Biochemist: The target is an integrase catalytic domain-containing protein from Bacillota.

Target sequence: MTIKLNREHEFHVNSKRIYRLMSILNLKSVCRKKKKNYKKTTPQVTAENTLNRNFNSDKFEEKWLTDVTEMKYGIGGKAYLSDILDLADKSIVSFVIGHSNNNTLVFKTLDIAHEQHPDAKPLFHSGRGFQYTSKNFKKKLDDADMTQSMSRVSRCIDNGPMEAFWGMLKSEMYYLRKFNSYIELESVITDYINYYNNQRYQKRLKCMTPLEYREYLKSVA

Starting binder: NLVAALFRQAESLAARLLRMEREMDRREDEDDDDARRLERRYRRELREFHRVSFEYFREGRRELAAQ

In silico complex, binder last:
């Protein structure tokens, strides 16, 4: 008992230290992005600023993004991750992992999000993938009182916050590991999303985790 | 014990990252191969810090759940 409690306290104390280090590093990394030797290929700064405003809602459950990404395991194995991201707090609202990039994957992701947040009536934003244009998906959104929105052709930057999440997930979990089985990959994806929501501080969220930032938004609303 | 090792690794990475940040501040207007190499090393080690932090939290949560 006493040894068990000491380990739990040590983990809690050390976790606060990691949080503090994350905060310090995130602050300083933001300060470094502006140099003359950085290429002048300004990545549509004006459009991105407008898009960032459109995708930086201050109210949680106002706008949700969804997407699917592919990851590999073993020899030739493929897994598909579907998720929903809240634009205000940048949290992952729900996710489903499966063997096929099909309607079921996407429909279940929406069903879980709606079950967990039955009063949420967001603008629901996706690309133009076959799953999102189906009549059955539209009906699910309508039944949940959500408004459907889709990217325009050649507007890949409309999904910028989701691309940032894919970047973090892949660089922090996926690219530096080998996964021998679907079950192993699924387990680590699940653990990463929990870490991202609950332990990973982000400067853009006032150095809070996504779920801490959601509670902050509730307190100031 | 693995969780403690991951914690020490994350602290070590953060210390190196902070030293590199101070060096990059001293080199603010420089644009040579050394400055570019320092920036690339910083980015690589920052990714490693985030990866080790993930592993730290993952293993810590797994250890507590097993108890």
């Amino acid at each position: 008992m006493t040894i068990k409690l000491n380990r739990e306290h040590e983990f809690h104390v050390n976790s606060k230290r990691i949080y503090r280090l994350m905060s310090i590093l995130n602050l300083k990394s933001v300060c470094r992005k502006k140099k003359k030797n950085y290429k002048k290929t300004t990545p549509q700064v004006t459009a991105e600023n407008t898009l960032n405003r459109n995708f930086n809602s201050d109210k949680f459950e106002e706008k949700w993004l969804t997407d699917v990404t592919e990851m590999k395991y073993g020899i030739g194995g493929k897994a598909y991750l579907s998720d929903i991201l809240d634009l205000a707090d940048k949290s992952i609202v729900s996710f489903v992992i499966g063997h096929s990039n099909n309607n079921t994957l996407v429909f279940k992701t929406l069903d879980i999000a709606h079950e967990q947040h039955p009063d949420a009536k967001p603008l629901f934003h996706s690309g133009r993938g076959f799953q999102y244009t189906s009549k059955n998906f539209k009906k699910k959104l309508d039944d949940a009182d959500m408004t459907q929105s889709m990217s325009r052709v050649s507007r890949c930057i409309d999904n910028g916050p989701m691309e940032a999440f894919w970047g973090m997930l892949k660089s922090e979990m996926y690219y530096l590991r080998k996964f021998n089985s679907y079950i192993e990959l699924e387990s680590v994806i699940t653990d990463y999303i929990n870490y991202y929501n609950n332990q990973r501080y982000q400067k853009r969220l006032k150095c809070m985790t996504p779920l801490e930032y959601r509670e902050y938004l509730k307190s100031v609303a | 014990n693995l969780v403690a090792a991951l914690f020490r690794q994350a602290e070590s990475l953060a210390a190196r990252l902070l030293r590199m940040e101070r060096e990059m501040d001293r080199r603010e207007d420089e644009d040579d191969d050394d400055a570019r190499r320092l920036e690339r090393r910083y980015r690589r080690e920052l990714r490693e810090f985030h990866r080790v932090s993930f592993e730290y939290f993952r293993e810590g949560r797994r250890e507590l759940a097993a108890q």

Structural biologist: The structures are computed, so every effect on binding is a prediction rather than a measurement.

Biochemist: The first mutation is S53→A, in the binder's second helix. Serine grazes target I18, M22 and Y195. What happens?

Structural biologist: The design is predicted to bind more tightly and becomes the working design. Alanine keeps those light contacts, and this largely hydrophobic patch probably prefers it to a hydroxyl-bearing side chain.

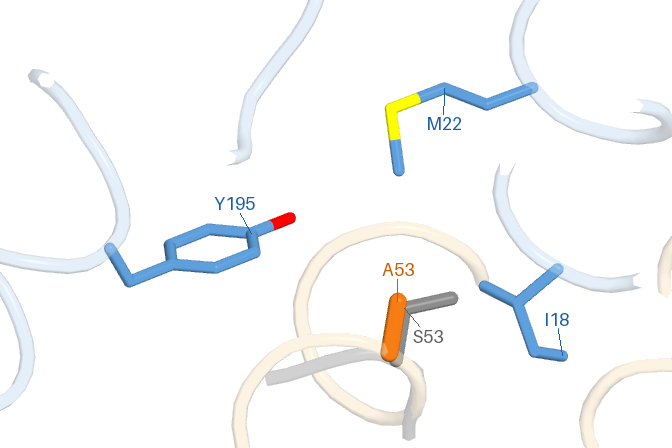
S53→A beside target I18, M22 and Y195, with the old side chain gray, the new one orange and target residues blue. Here and below, any dashes link polar atoms that lie close in one sampled model; the description keeps to bonds found in a majority of the models.

Biochemist: Next come A14→M and R61→Y. In the first helix, A14 rests on target L21; in the second, R61 contacts target F11 and hydrogen-bonds to Q199.

Structural biologist: Predicted binding is weaker, so neither stays. Methionine additionally reaches target L25, while tyrosine keeps F11 but loses the hydrogen bond. Either could be responsible.

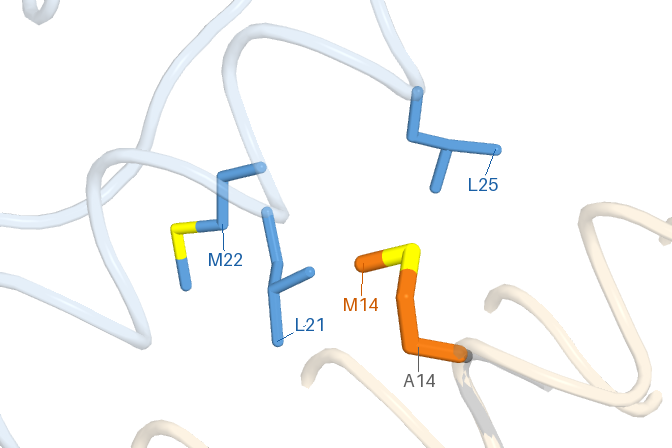
A14→M with target L21, M22 and L25.

Biochemist: What about E21→D, M24→E and F57→H? E21 touches target K28, M24 touches R32, and F57 lies against S15, I18, Y19, Y195 and Q199.

Structural biologist: Predicted binding is essentially unchanged, and we keep the working design. Aspartate forms a salt bridge with K28 and histidine hydrogen-bonds to Y19, but packing on S15, I18 and R32 disappears. Gains and losses may cancel.

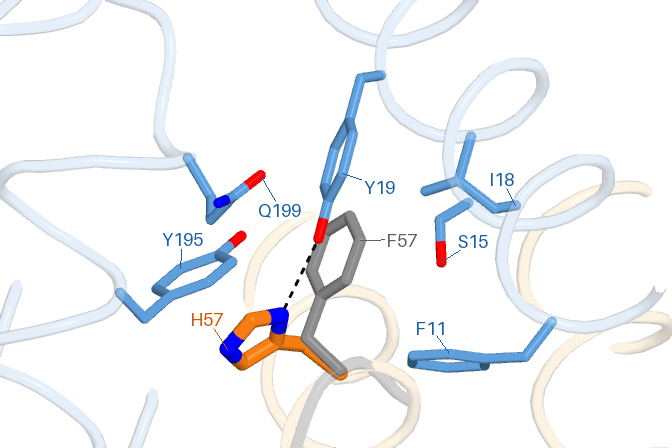
F57→H among target S15, I18, Y19, Y195 and Q199.

Biochemist: Consider A10→Q, E28→Q and H50→S. A10 brushes target I18, and loop residue E28 brushes K35. H50 contacts target M22, E172 and R200, and its backbone hydrogen-bonds to Y195.

Structural biologist: This is expected to be a much weaker binder and is dropped. No reliable binding arrangement emerges, so there are no new contacts to explain it.

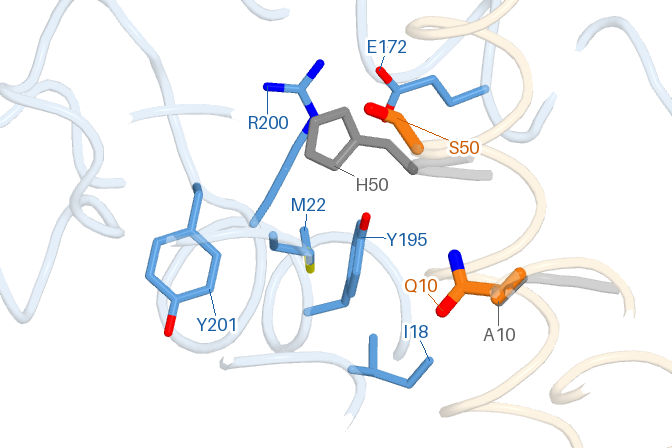
H50→S and A10→Q near target I18, M22, E172, Y195 and R200.

Biochemist: And E21→Q with R61→L? E21 lies against target K28, while R61 has its F11 contact and Q199 hydrogen bond.

Structural biologist: Predicted binding is stronger, and both join the working design. Glutamine's amide can donate a hydrogen bond, and it gains one to K28's backbone; leucine keeps only F11. The new bond may help, but the mutations aren't separated.

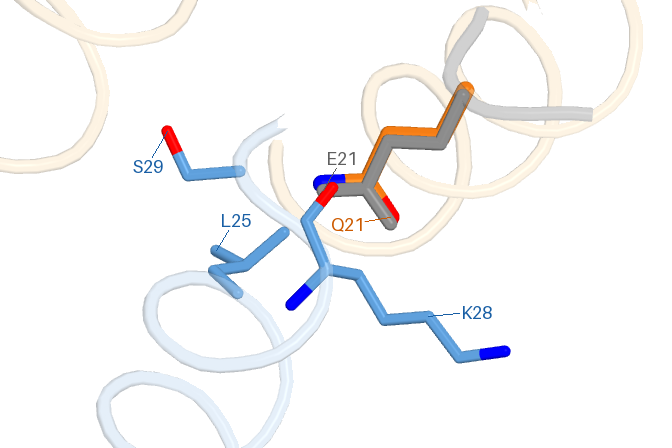
E21→Q beside target L25, K28 and S29.

Biochemist: Suppose we take M24→L and L61→R. M24 now only skims target R32, and L61 rests on F11.

Structural biologist: There is no real change in predicted binding, so neither is adopted. Leucine packs against R32 and arginine recovers the Q199 bond, without evident net benefit.

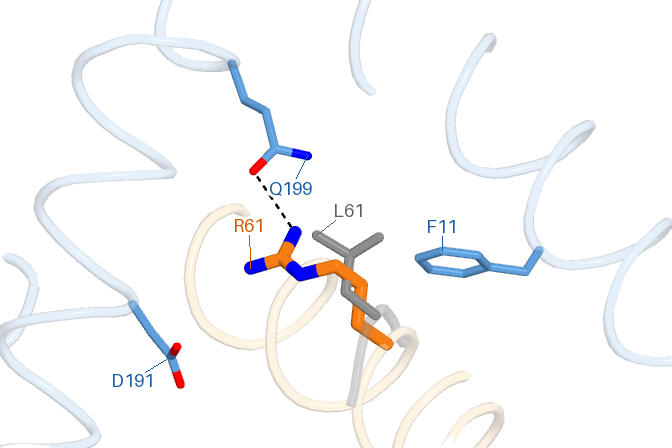
L61→R with target F11, D191 and Q199.

Biochemist: How about R51→W alone? This second-helix arginine leans on target E172 and L176.

Structural biologist: It is predicted to bind about as tightly, and arginine stays. Tryptophan touches the same pair, suggesting that positive charge is dispensable here.

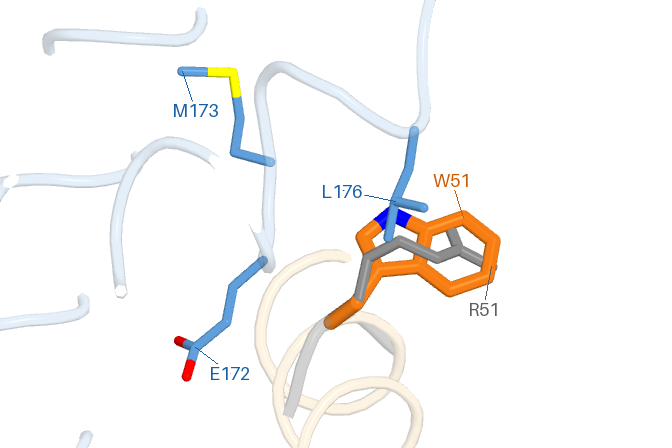
R51→W against target E172, M173 and L176.

Biochemist: This round combines M24→L, H50→L and E55→R. M24 skims target R32, H50 contacts E172 and R200, and E55 forms a salt bridge with R177.

Structural biologist: The combination is predicted to bind more weakly and is set aside. L24 packs on R32, L50 shifts to target M22 and Y195, and R55 loses the bridge. That loss might cost something, but several other contacts rearrange too.

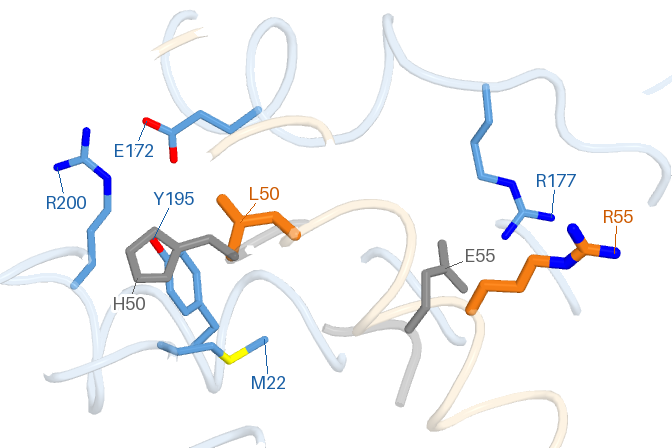
H50→L and E55→R with target M22, E172, R177, Y195 and R200.

Biochemist: Along the first helix, take A14→L, L17→Y and L18→W. They start against target L21, L25, and both I24 and L25, respectively.

Structural biologist: Predicted binding is far weaker, so all are discarded. The binder shifts: L14 and Y17 hold no stable contact, W18 meets target S29, and binder E11 loses its salt bridge to target R17. The combined bulk probably prevents the helix from seating as before.

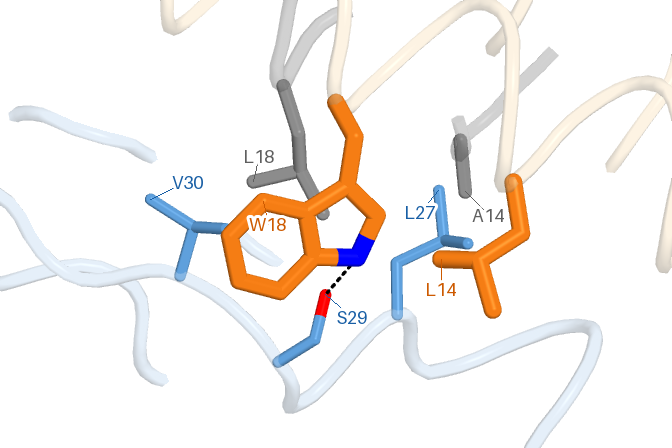
L18→W and A14→L near target L27, S29 and V30, with the old binder overlaid on the new pose.

Biochemist: What does G60→Y do? This second-helix glycine makes only glancing contact with target F11.

Structural biologist: It is expected to be a far weaker binder, and glycine stays. Tyrosine packs on F11, but binder Y56 loses target F11 and N14. The added ring apparently crowds out a useful neighbor.

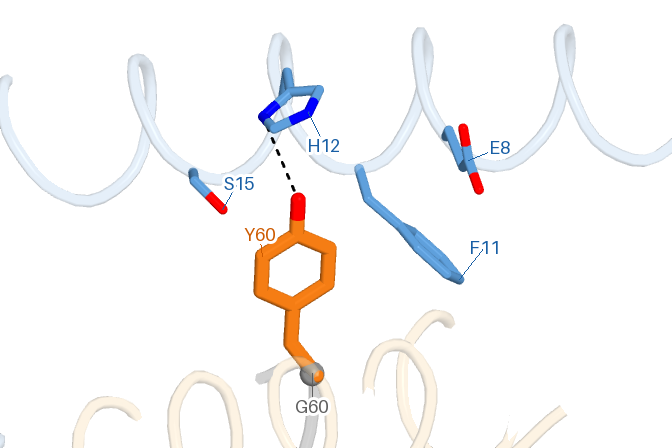
G60→Y beside target E8, F11, H12 and S15.

Biochemist: And A14→G, where alanine sits against target L21?

Structural biologist: The design is predicted to bind much more weakly, so we retain alanine. Glycine scarcely reaches L21 and generally destabilizes helices. Both effects could contribute to this large loss from a single methyl group.

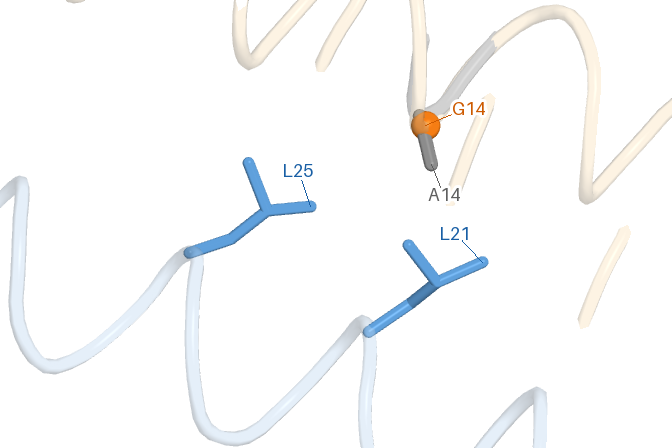
A14→G near target L21 and L25.

Biochemist: Now A53→L, F54→Y and Q67→E. A53 grazes target I18, M22 and Y195; F54 nestles among M173, V188, D191, Y192 and Y195; terminal Q67 touches K4.

Structural biologist: Predicted binding is much weaker, and none is kept. Leucine packs more fully, tyrosine adds a hydrogen bond to V188's backbone, and E67's backbone bonds to K4. However, binder Y56 loses target N14 and S15. Crowding is plausible, though no single mutation can be blamed.

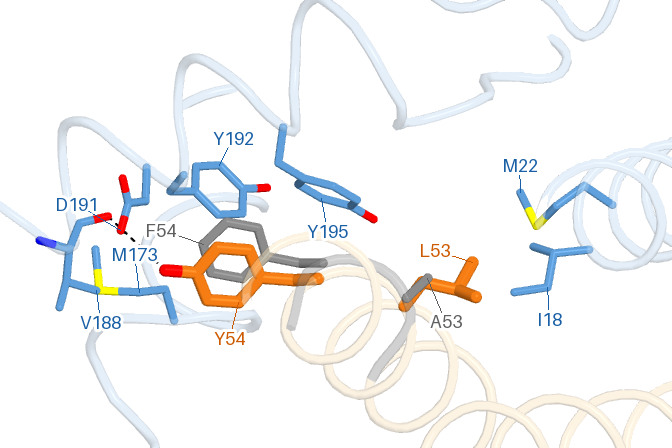
F54→Y and A53→L among target I18, M22, V188, D191, Y192 and Y195.

Biochemist: What of L17→V and L61→W, which currently touch target L25 and F11, respectively?

Structural biologist: Predicted binding holds level, and the working design stands. Valine keeps L25, while tryptophan spreads across target F11, D191, N194, Y195 and Q199. A wider footprint need not bring a net gain.

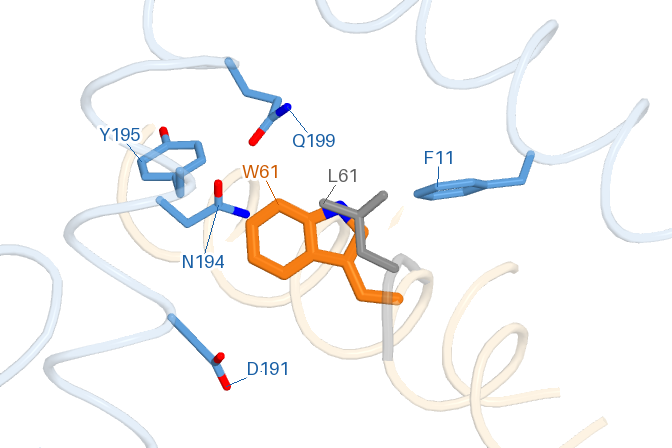
L61→W with target F11, D191, N194, Y195 and Q199.

Biochemist: Then D25→G, late in the first helix, where aspartate lightly touches target V30?

Structural biologist: It is expected to bind about equally well and isn't adopted. Glycine just brushes target R32, so this side chain probably contributes little.

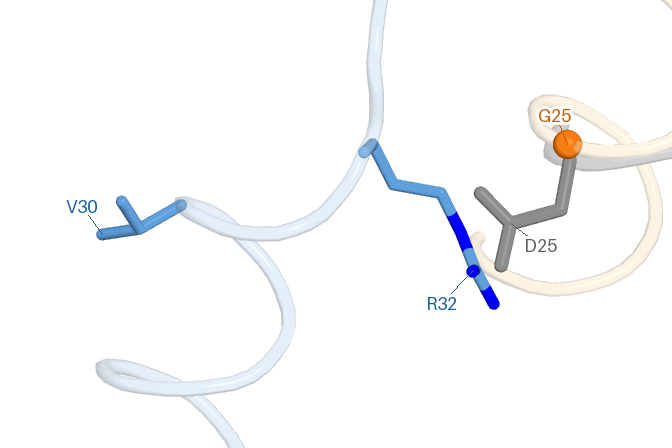
D25→G near target V30 and R32.

Biochemist: Take H50→L, E55→R and L61→R together. H50 contacts target E172 and R200, E55 pairs with R177, and L61 rests on F11.

Structural biologist: This is expected to be a stronger binder and becomes the working design. L50 meets hydrophobic M22 and Y195, and R55 hardly touches R177. R61 keeps F11, adding a hydrogen bond to target S187 and a salt bridge to D191. Those may tip the balance, but each mutation appeared earlier without a gain, so the combination seems to matter.

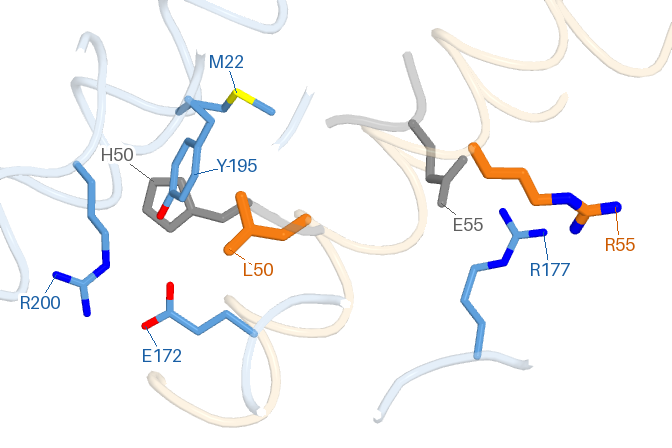
H50→L and E55→R alongside target M22, E172, R177, Y195 and R200.

Biochemist: How do E39→D and R61→E fare? E39, in the second helix, grazes target K34, and R61 holds F11, S187 and D191.

Structural biologist: The pair is predicted to bind far more weakly and is dropped. D39 contacts target S154 and hydrogen-bonds to C156's backbone. E61 retains only F11; replacing the salt bridge with a negative charge near D191 is a likely cause, though not an isolated one.

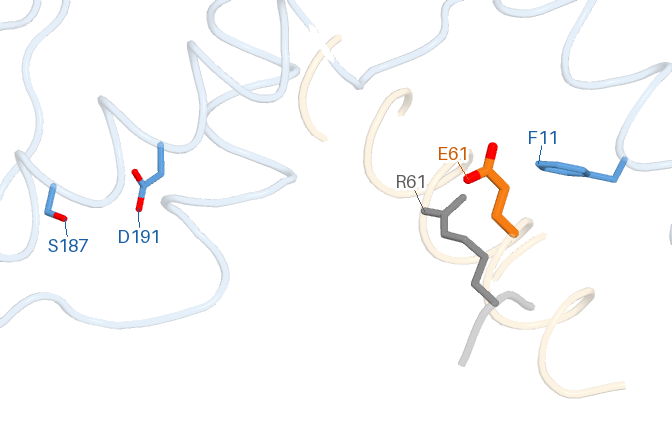
R61→E with target F11, S187 and D191.

Biochemist: And F7→L with F54→L? In the first helix, F7 covers target N14 and I18, while F54 contacts M22, V188, D191, Y192 and Y195.

Structural biologist: Predicted binding is far weaker, so both phenylalanines stay. L7 keeps its partners. L54 gains target M173 but loses M22 and Y195, and binder L50 also leaves M22. Leucine may underfill the site at 54, though F7→L could contribute.

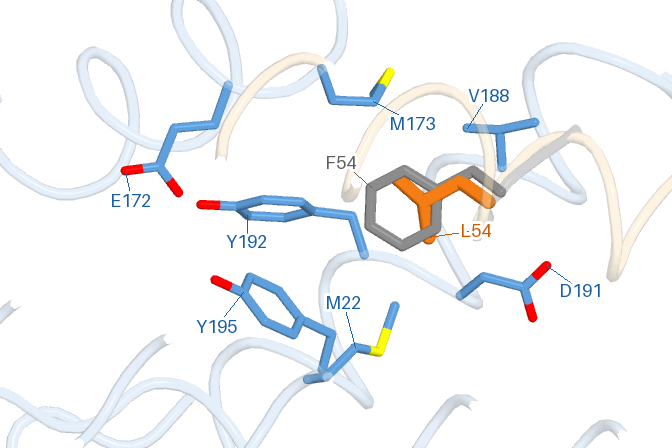
F54→L among target M22, M173, V188, D191, Y192 and Y195.

Biochemist: Which design comes out best overall?

Structural biologist: The one carrying S53→A, E21→Q, H50→L and E55→R, with the original R61 restored. It is predicted to bind much more tightly than the start.

Final sequence: NLVAALFRQAESLAARLLRMQREMDRREDEDDDDARRLERRYRRELREFLRVAFRYFREGRRELAAQ

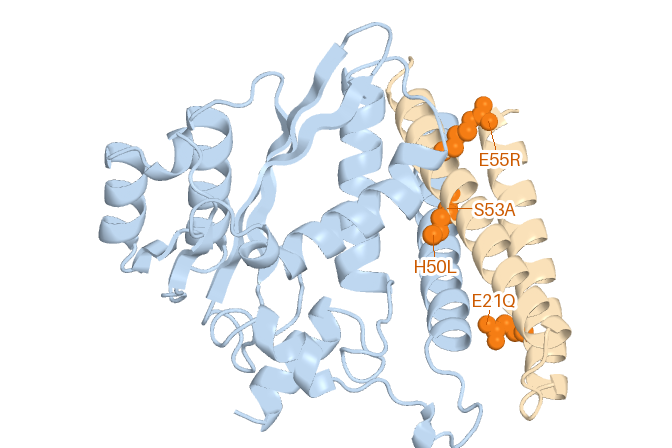
The final complex, with the target pale blue, the binder pale orange and side chains that differ from the start as orange spheres.

Biochemist: So what does this target want from a binder?

Structural biologist: The predictions favor closely fitted hydrophobic packing from both helices. In the second, that means phenylalanine at 54, with L50 and F57, across the patch around target M22 and Y195, and aromatic Y56 on target F11 and I18. In the first, F7 covers target I18, A14 meets target L21, and leucines 17 and 18 meet target L25. Small residues are favored at 14, 53 and 60: alanine, alanine and glycine.

Among polar contacts, the best model has binder E11 paired with target R17, Q21 against target K28 and, alongside L50 and R55, R61 paired with target D191. Positions 25 and 51 look more tolerant. The predictions argue against glycine at 14 and tyrosine at 60 and, less directly, against enlarging the first helix's contact residues together, replacing F54 or putting a negative charge at 61.